Engineer: What surface does this antibody Fv cover on its target, glycine cleavage system protein H from Crossiella?

The target sequence is: MFVGHQTLRFTRDHTWVRLQGDTLRVGLTEVLTGGLTGLVEVGLPPLGGALHLLAPCGFLATRTWFGDLFTPAAGLVSERNELLFEDPGLVVRDPYESGWLFELRHTGDPLAGTLDGADYLELVSQVL

The starting design is: VH: EVQLLESGGGVVQPGGSLRLSCAASGFTFRDYDMNWVRQAPGRGLEWVSAIKSSRGITYYADSVKGRFTISRDNSKNTLYLQMNSLRAEDTAVYYCAKDNPYSSGGWDAYYIDYWGQGTLVTVSS VL: DIVMTQSPLSLPVTPGEPASISCRSSQSLYNILLGNFLDWYLQKPGQSPQLLIYLASKRASGVPDRFSGSGSGTDFTLKISRVEAEDVGVYYCMQSFGDTDTFGQGTRLEIK

Here is the predicted structure of the unmutated complex.
Amino acid sequence: MFVGHQTLRFTRDHTWVRLQGDTLRVGLTEVLTGGLTGLVEVGLPPLGGALHLLAPCGFLATRTWFGDLFTPAAGLVSERNELLFEDPGLVVRDPYESGWLFELRHTGDPLAGTLDGADYLELVSQVL
Amino acid sequence: EVQLLESGGGVVQPGGSLRLSCAASGFTFRDYDMNWVRQAPGRGLEWVSAIKSSRGITYYADSVKGRFTISRDNSKNTLYLQMNSLRAEDTAVYYCAKDNPYSSGGWDAYYIDYWGQGTLVTVSS
Amino acid sequence: DIVMTQSPLSLPVTPGEPASISCRSSQSLYNILLGNFLDWYLQKPGQSPQLLIYLASKRASGVPDRFSGSGSGTDFTLKISRVEAEDVGVYYCMQSFGDTDTFGQGTRLEIK
């Protein structure tokens, strides 16, 4: 449950972000991945690739749906979770730890426009 | 305008094989996911298999895994179902079915929107 | 597999009266981004199935306003506000949430 992850920030795209020095680690919240019961395919941005706000940087897919991934911040991809190529189910089983997606070296304020846990909970409660 | 026409059904003995075809027209076949769904005489609907338009990923019901193979030939606008090791319980009308996308905010959900006429497969000793 | 349970299995109706069909899934079909992965089909006598409702509540093109879908999570309902003779047939719910699609057993709607 994302409530127990005090250092995380969240987005309206149902990503979580964790700032670690000058890098930002990005993953998916259980709110999104809980709705993915079953296996998913995950497309990740290439190492060293430049990410831009509002441009797709990867994807999620199952048999019955497809969605673009968007970065929470602009920057360069510094790491990506290559375990997901062999086991995409990690994003469902362990979204906040082993199911992370990628890290980036950000430009600007990487947390601008992000939500804390209370605000994210309010957001998802309104949709439900 | 969308048309799906199944063929290749017939009578076969248990343990035998058949290959079903579905000729598609009225849409850009290569862009759409496709399904097989069957209906035993006097019974309800049972989804059998699906194939994605991209990457060729395939999905099967447990009842047919290892025996049936779905495939497609985009140059011929044709969906196939290779059925091996047929059993009496495989007797059914087999429908070809097309997915359609619903798009919202850069996300797509897929649902079956068109069904063909069906082709009868009878497995009888 | 996700099990879909319909009730009733047989539904005799007087023309002009409402009808209601229930569908329950063994697990939630809800996705936060796209809604509920639950579709309704009608198979009229001697015909292939036709789509009525997709994503629990969205009417397919050409489907009359008297058909409506509702529900969320595990409990879903198809309603016909005033049954007409052309509505006779078997109604199926189907889930497309998991790796496999599964159908309910069907509800036979008949004019009494």

Analyst: It covers the Arg63–Thr64 loop, the following strand from Trp65, and a helical patch around Val31 and Leu32. The structures, and every verdict on whether binding rises, falls or holds, are computed rather than measured. H: and L: mark the binder's heavy and light chains, each numbered sequentially; unprefixed residues are the target's.

Engineer: Do H:R55K, H:G106H and L:L34Y undermine what the starting design does well?

Analyst: Yes, predicted binding falls sharply. H:Lys55 keeps the salt bridge to Glu41, L:Tyr34 still rests on Trp65, and H:His106 in CDR-H3 adds a backbone hydrogen bond to Asp68 and packing against Phe70. These contacts don't explain the loss.

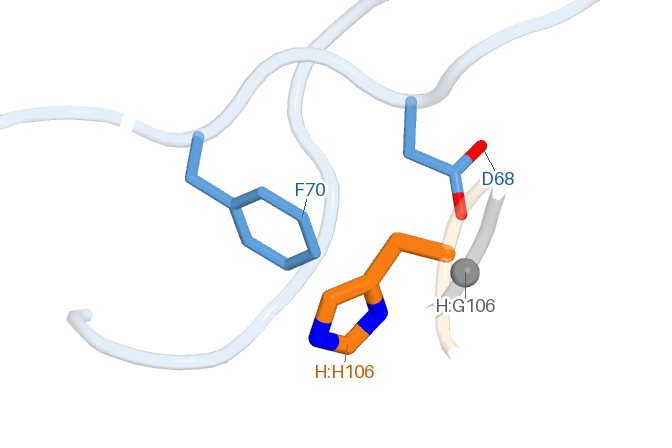
H:G106H beside Asp68 and Phe70, with the old side chain gray, the new one orange and target residues blue. Here and below, any dashes link polar atoms that lie close in one sampled model; the discussion ignores those that don't recur across predictions.

Engineer: Give me a call on L:F37L with L:S96P: keep, cut or indifferent?

Analyst: Cut; modelled binding is far worse. In CDR-L1, L:Phe37 lies against Thr64 and Trp65, whereas leucine only grazes Trp65. L:Pro96 preserves serine's contacts with Thr64, so the missing ring is the likelier cause.

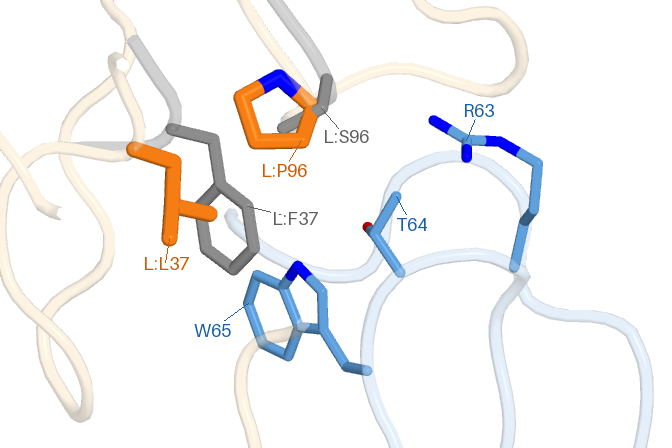
L:S96P and L:F37L with Arg63, Thr64 and Trp65.

Engineer: My budget only covers improvements. Does L:L34F with L:F97D qualify?

Analyst: It doesn't; computed binding drops steeply. L:Phe34 stays on Trp65, but L:Asp97 in CDR-L3 gives up phenylalanine's packing on Gly35 and Thr37. Other light-chain packing on Thr64 and Leu128 also disappears, apparently outweighing a new contact between H:Ile57 and Val40.

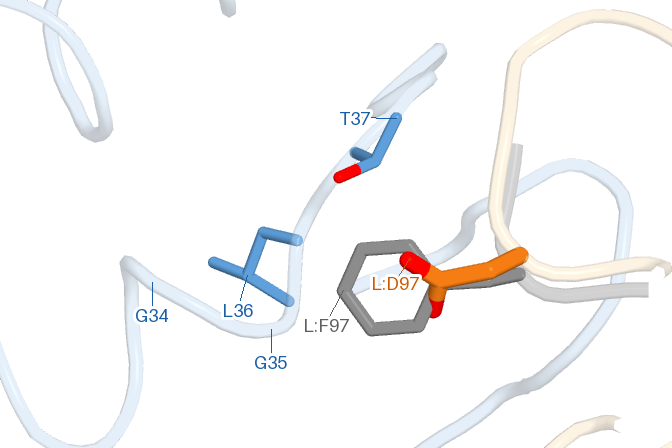
L:F97D beside the target's Gly34 through Thr37.

Engineer: With H:Y110G and L:F97M, would binding suffer?

Analyst: Yes, it is predicted to suffer badly. No reliable pose emerges, so the new contacts are unknown. H:Tyr110 lies across Thor64, Trp65 and Phe66; glycine removes that side chain and may loosen CDR-H3, though methionine could contribute too.

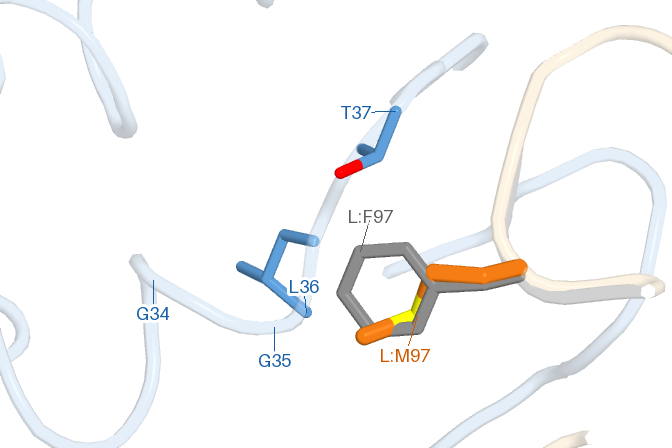
L:F97M with Gly35, Leu36 and Thr37.

Engineer: Is the binder improved by H:Y59R and L:D99V?

Analyst: It appears not; expected binding is much weaker, and the complex cannot be placed with confidence. Both original residues meet Arg63, H:Tyr59 by packing and L:Asp99 through its backbone. Adding a positive charge and removing a negative one near that arginine is plausibly unfavorable.

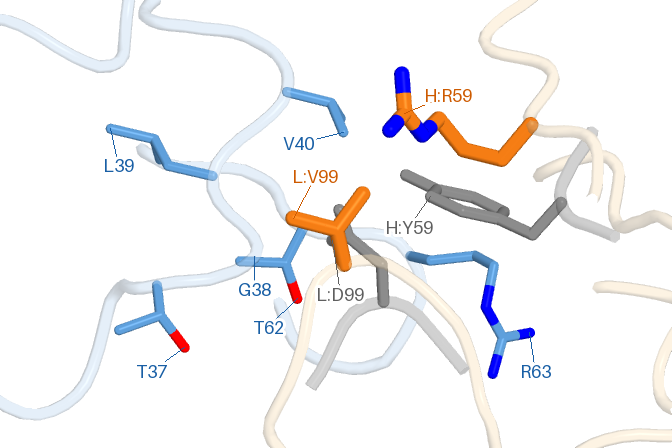
H:Y59R and L:D99V with Thr37, Val40 and Arg63.

Engineer: Does H:W107M with L:I32K lose or gain affinity?

Analyst: It loses a great deal of predicted affinity and yields no trustworthy pose. H:Trp107 ordinarily covers Leu60, Trp65 and Gly67, while L:Ile32 sits among His14, Val31, Leu32 and Val127. Shrinking the first or charging the second could spoil these largely nonpolar contacts.

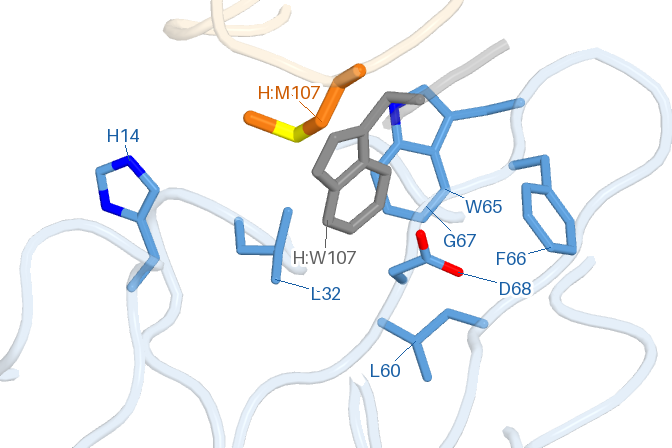
H:W107M amid Leu32, Leu60, Trp65 and Gly67.

Engineer: Do H:Y110N, L:L34I and L:F97Y undermine the incumbent, still our starting design?

Analyst: Yes, severely, in the predictions. H:Asn110 keeps the backbone bond to Thr64 but leaves Trp65 and Phe66, and L:Ile34 also loses Trp65. L:Tyr97 adds a hydrogen bond to the target's Gly34 backbone, which seemingly cannot repay the lost packing.

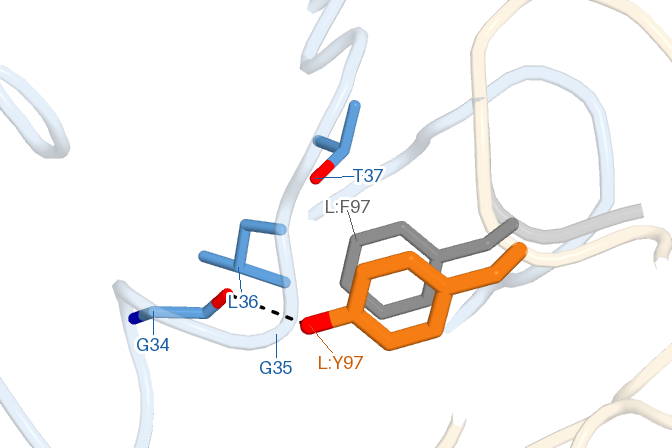
L:F97Y beside the target's Gly34, Gly35 and Thr37.

Engineer: Keep, cut or indifferent on H:A109V with L:I32M?

Analyst: Indifferent; computed binding is about flat, so the incumbent stays. H:Val109, like alanine, only brushes Thr64 and Trp65. L:Met32 keeps Val31 and trades its other partners for Leu128, while L:Asn31 and L:Asp99 gain hydrogen bonds to the target's backbone. Gains and losses may cancel.

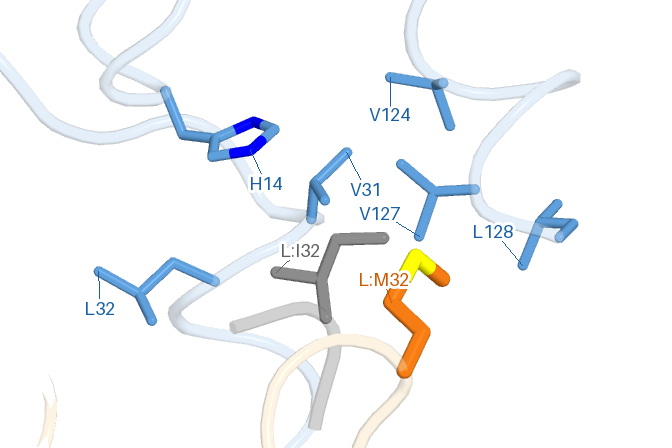
L:I32M among His14, Val31, Leu32 and Leu128.

Engineer: Does H:D33F with L:D101E earn a place in my budget?

Analyst: No; predicted binding goes far down. L:Glu101 retains the salt bridge to Arg63, and H:Phe33 remains at that arginine's fringe, so the contacts offer no clear explanation. Losing a nearby negative charge or crowding the site are possibilities.

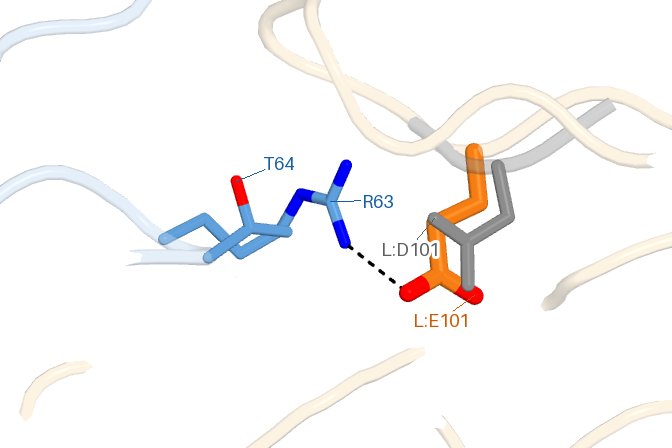
L:D101E with Arg63 and Thr64.

Engineer: Would binding suffer under H:G106S and H:D108T?

Analyst: No, modelled binding improves, and this becomes the incumbent. Where glycine hardly meets the target, H:Ser106 pairs backbones with Asp68 and packs against it and Phe70. H:Thr108 keeps the backbone bond to Phe66. Longer strand pairing may help, as may shedding a charge near Asp68. Histidine makes the same contacts as serine in a losing round, so those alone guarantee nothing.

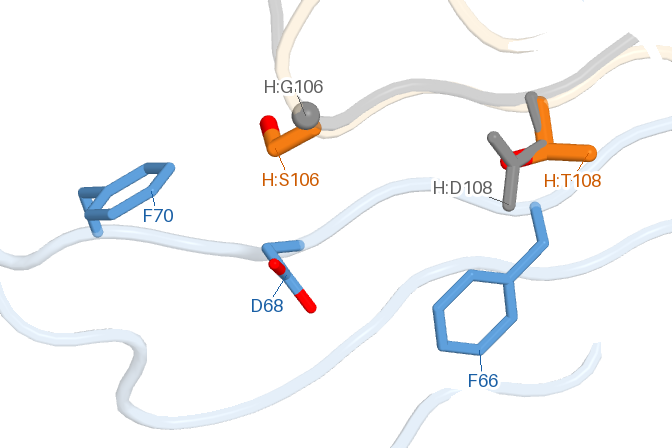
H:G106S and H:D108T along Phe66, Asp68 and Phe70.

Engineer: Is that incumbent improved by H:Y110H and L:I32S?

Analyst: Apparently not; computed binding worsens greatly. H:His110 holds Thr64 but loses Trp65, and L:Ser32 merely skims Val31, where isoleucine presses on Val31 and Val127. Both replacements are smaller and more polar, probably a poor match for these surfaces.

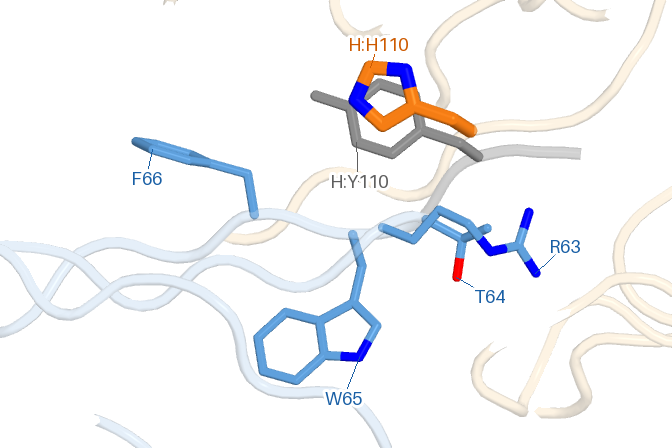
H:Y110H beside Arg63 through Phe66.

Engineer: Does H:T108I with L:F37M gain or lose affinity?

Analyst: It loses predicted affinity. H:Ile108 maintains the backbone bond to Phe66, but L:Met37 reaches only Thr64, and H:Arg55 stops packing against Glu41. As with leucine earlier, the loss of L:Phe37's ring against Trp65 may be responsible.

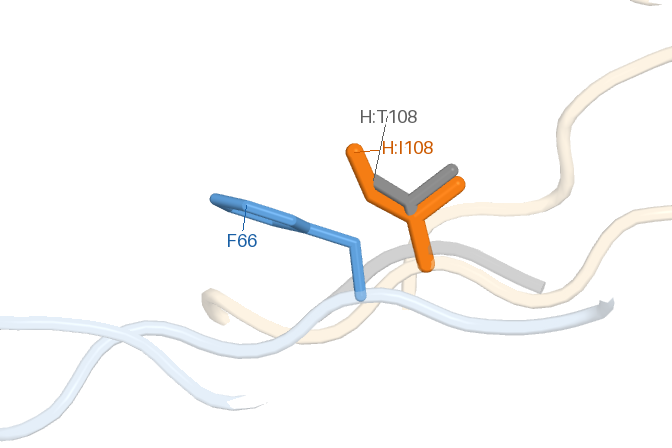
H:T108I next to Phe66.

Engineer: Do H:I57R, L:Y30F and L:F97L undermine the incumbent's strengths?

Analyst: No, they build on them; expected binding improves, and all three carry forward. In CDR-H2, H:Arg57 turns a marginal contact into a salt bridge with Glu41. L:Phe30 stays on Leu128, and L:Leu97 keeps Thr37 while releasing Gly35. Elsewhere, H:Trp107 gains Leu36 and L:Leu33 gains His14. The charge pair may contribute, but no variant isolates it.

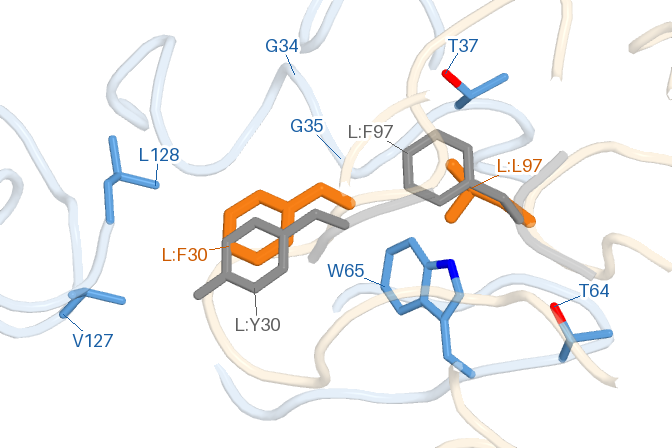
L:F97L and L:Y30F with Gly35, Thr37 and Leu128.

Engineer: What's your call on H:N35D, H:S106D and L:S96Q?

Analyst: Cut; modelled binding worsens. H:Asp106 keeps the backbone bond but brings its negative charge close to Asp68, suggesting repulsion. L:Gln96 still bonds to Thor64 without packing there, and H:Asp35, like asparagine, scarcely reaches Arg63.

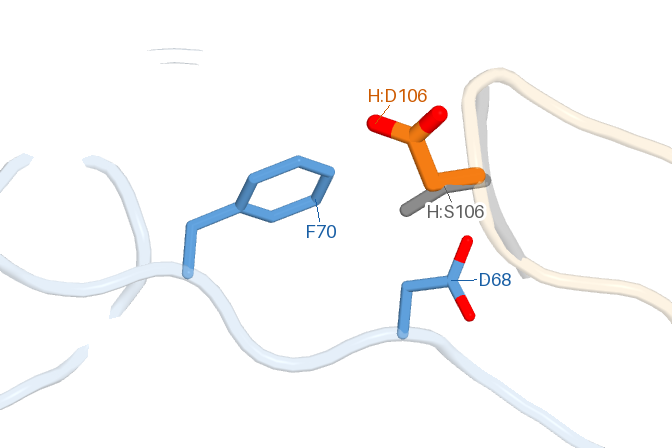
H:S106D beside Asp68 and Phe70.

Engineer: On the same budget, does H:Y110F with L:L33R qualify?

Analyst: It qualifies; predicted binding rises, and both join the incumbent. H:Phe110 retains the backbone bond and the packing on Thor64 and Trp65, and also reaches Phe66, so tyrosine's hydroxyl looks dispensable. L:Arg33 exchanges leucine's contacts with His14 and Leu32 for a salt bridge to Asp13. H:Trp107 also gains a hydrogen bond to Asp68's backbone. Either replacement could drive the gain.

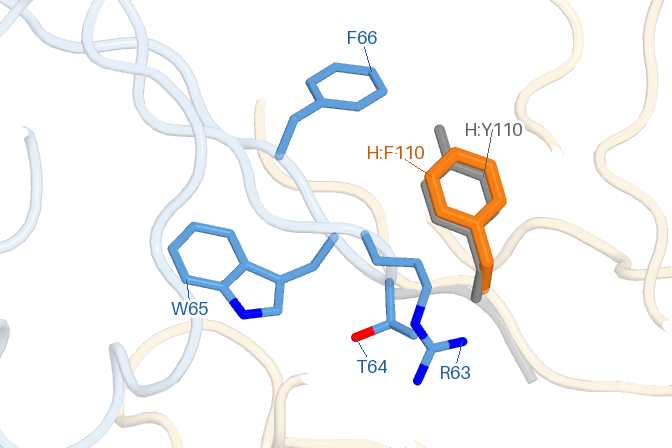
H:Y110F with Thr64, Trp65 and Phe66.

Engineer: If H:S54R, L:I32V and L:R33K were made, would binding suffer?

Analyst: No, it is computed to hold roughly steady, and the incumbent stays. Like serine, H:Arg54 finds no lasting partner. L:Val32 remains on the nonpolar patch, and L:Lys33 preserves the Asp13 salt bridge. Similar chemistry seems to suffice, although H:Trp107 loses its bond to Asp68.

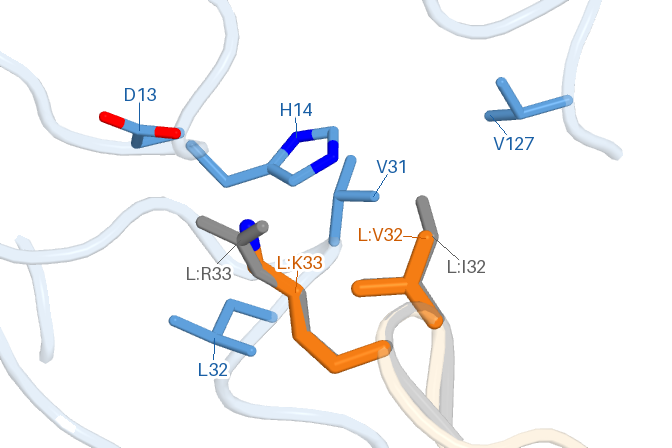
L:I32V and L:R33K with Asp13, His14, Val31 and Leu32.

Engineer: Which design comes out best overall?

Analyst: The one carrying H:I57R, H:G106S, H:D108T, H:Y110F, L:Y30F, L:L33R and L:F97L. It is predicted to bind far better than the start, with a confidently modelled interface.

Its sequence is: VH: EVQLLESGGGVVQPGGSLRLSCAASGFTFRDYDMNWVRQAPGRGLEWVSAIKSSRGRTYYADSVKGRFTISRDNSKNTLYLQMNSLRAEDTAVYYCAKDNPYSSGSWTAFYIDYWGQGTLVTVSS VL: DIVMTQSPLSLPVTPGEPASISCRSSQSLFNIRLGNFLDWYLQKPGQSPQLLIYLASKRASGVPDRFSGSGSGTDFTLKISRVEAEDVGVYYCMQSLGDTDTFGQGTRLEIK

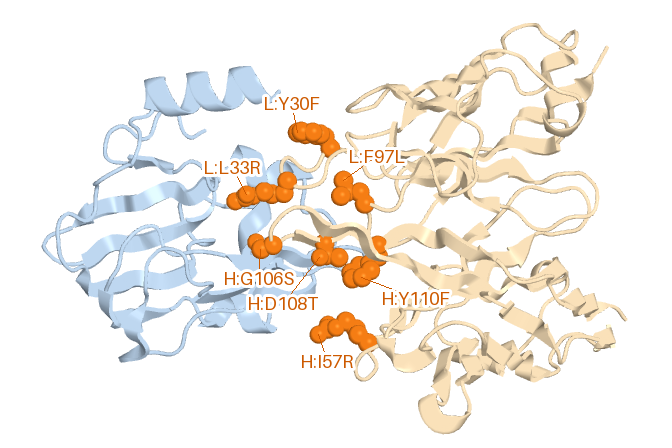
The whole final complex, with the target pale blue, the binder pale orange and side chains that differ from the start as orange spheres.

Engineer: What does this target want from a binder?

Analyst: The predictions favor a CDR-H3 that pairs backbones with the target: H:Ser106 with Asp68, H:Thr108 with Phe66, and H:Phe110 with Thr64. They favor large nonpolar side chains around Trp65, namely H:Trp107, H:Phe110, L:Leu34 and L:Phe37. The helical patch suits L:Ile32, with valine or methionine apparently tolerated.

Among charges, they favor L:Asp101 opposite Arg63, with H:Tyr59 packing alongside, and L:Arg33 or lysine opposite Asp13. H:Arg57 belongs to an improving round, but it rests on Val40 in the final model, so its Glu41 bridge is uncertain.

Since every round combines replacements, the cautions are inferences: avoid small or polar substitutes for H:Phe110 and L:Ile32, removing the rings of H:Trp107 or L:Phe37, negative charge beside Asp68, and more positive surroundings for Arg63.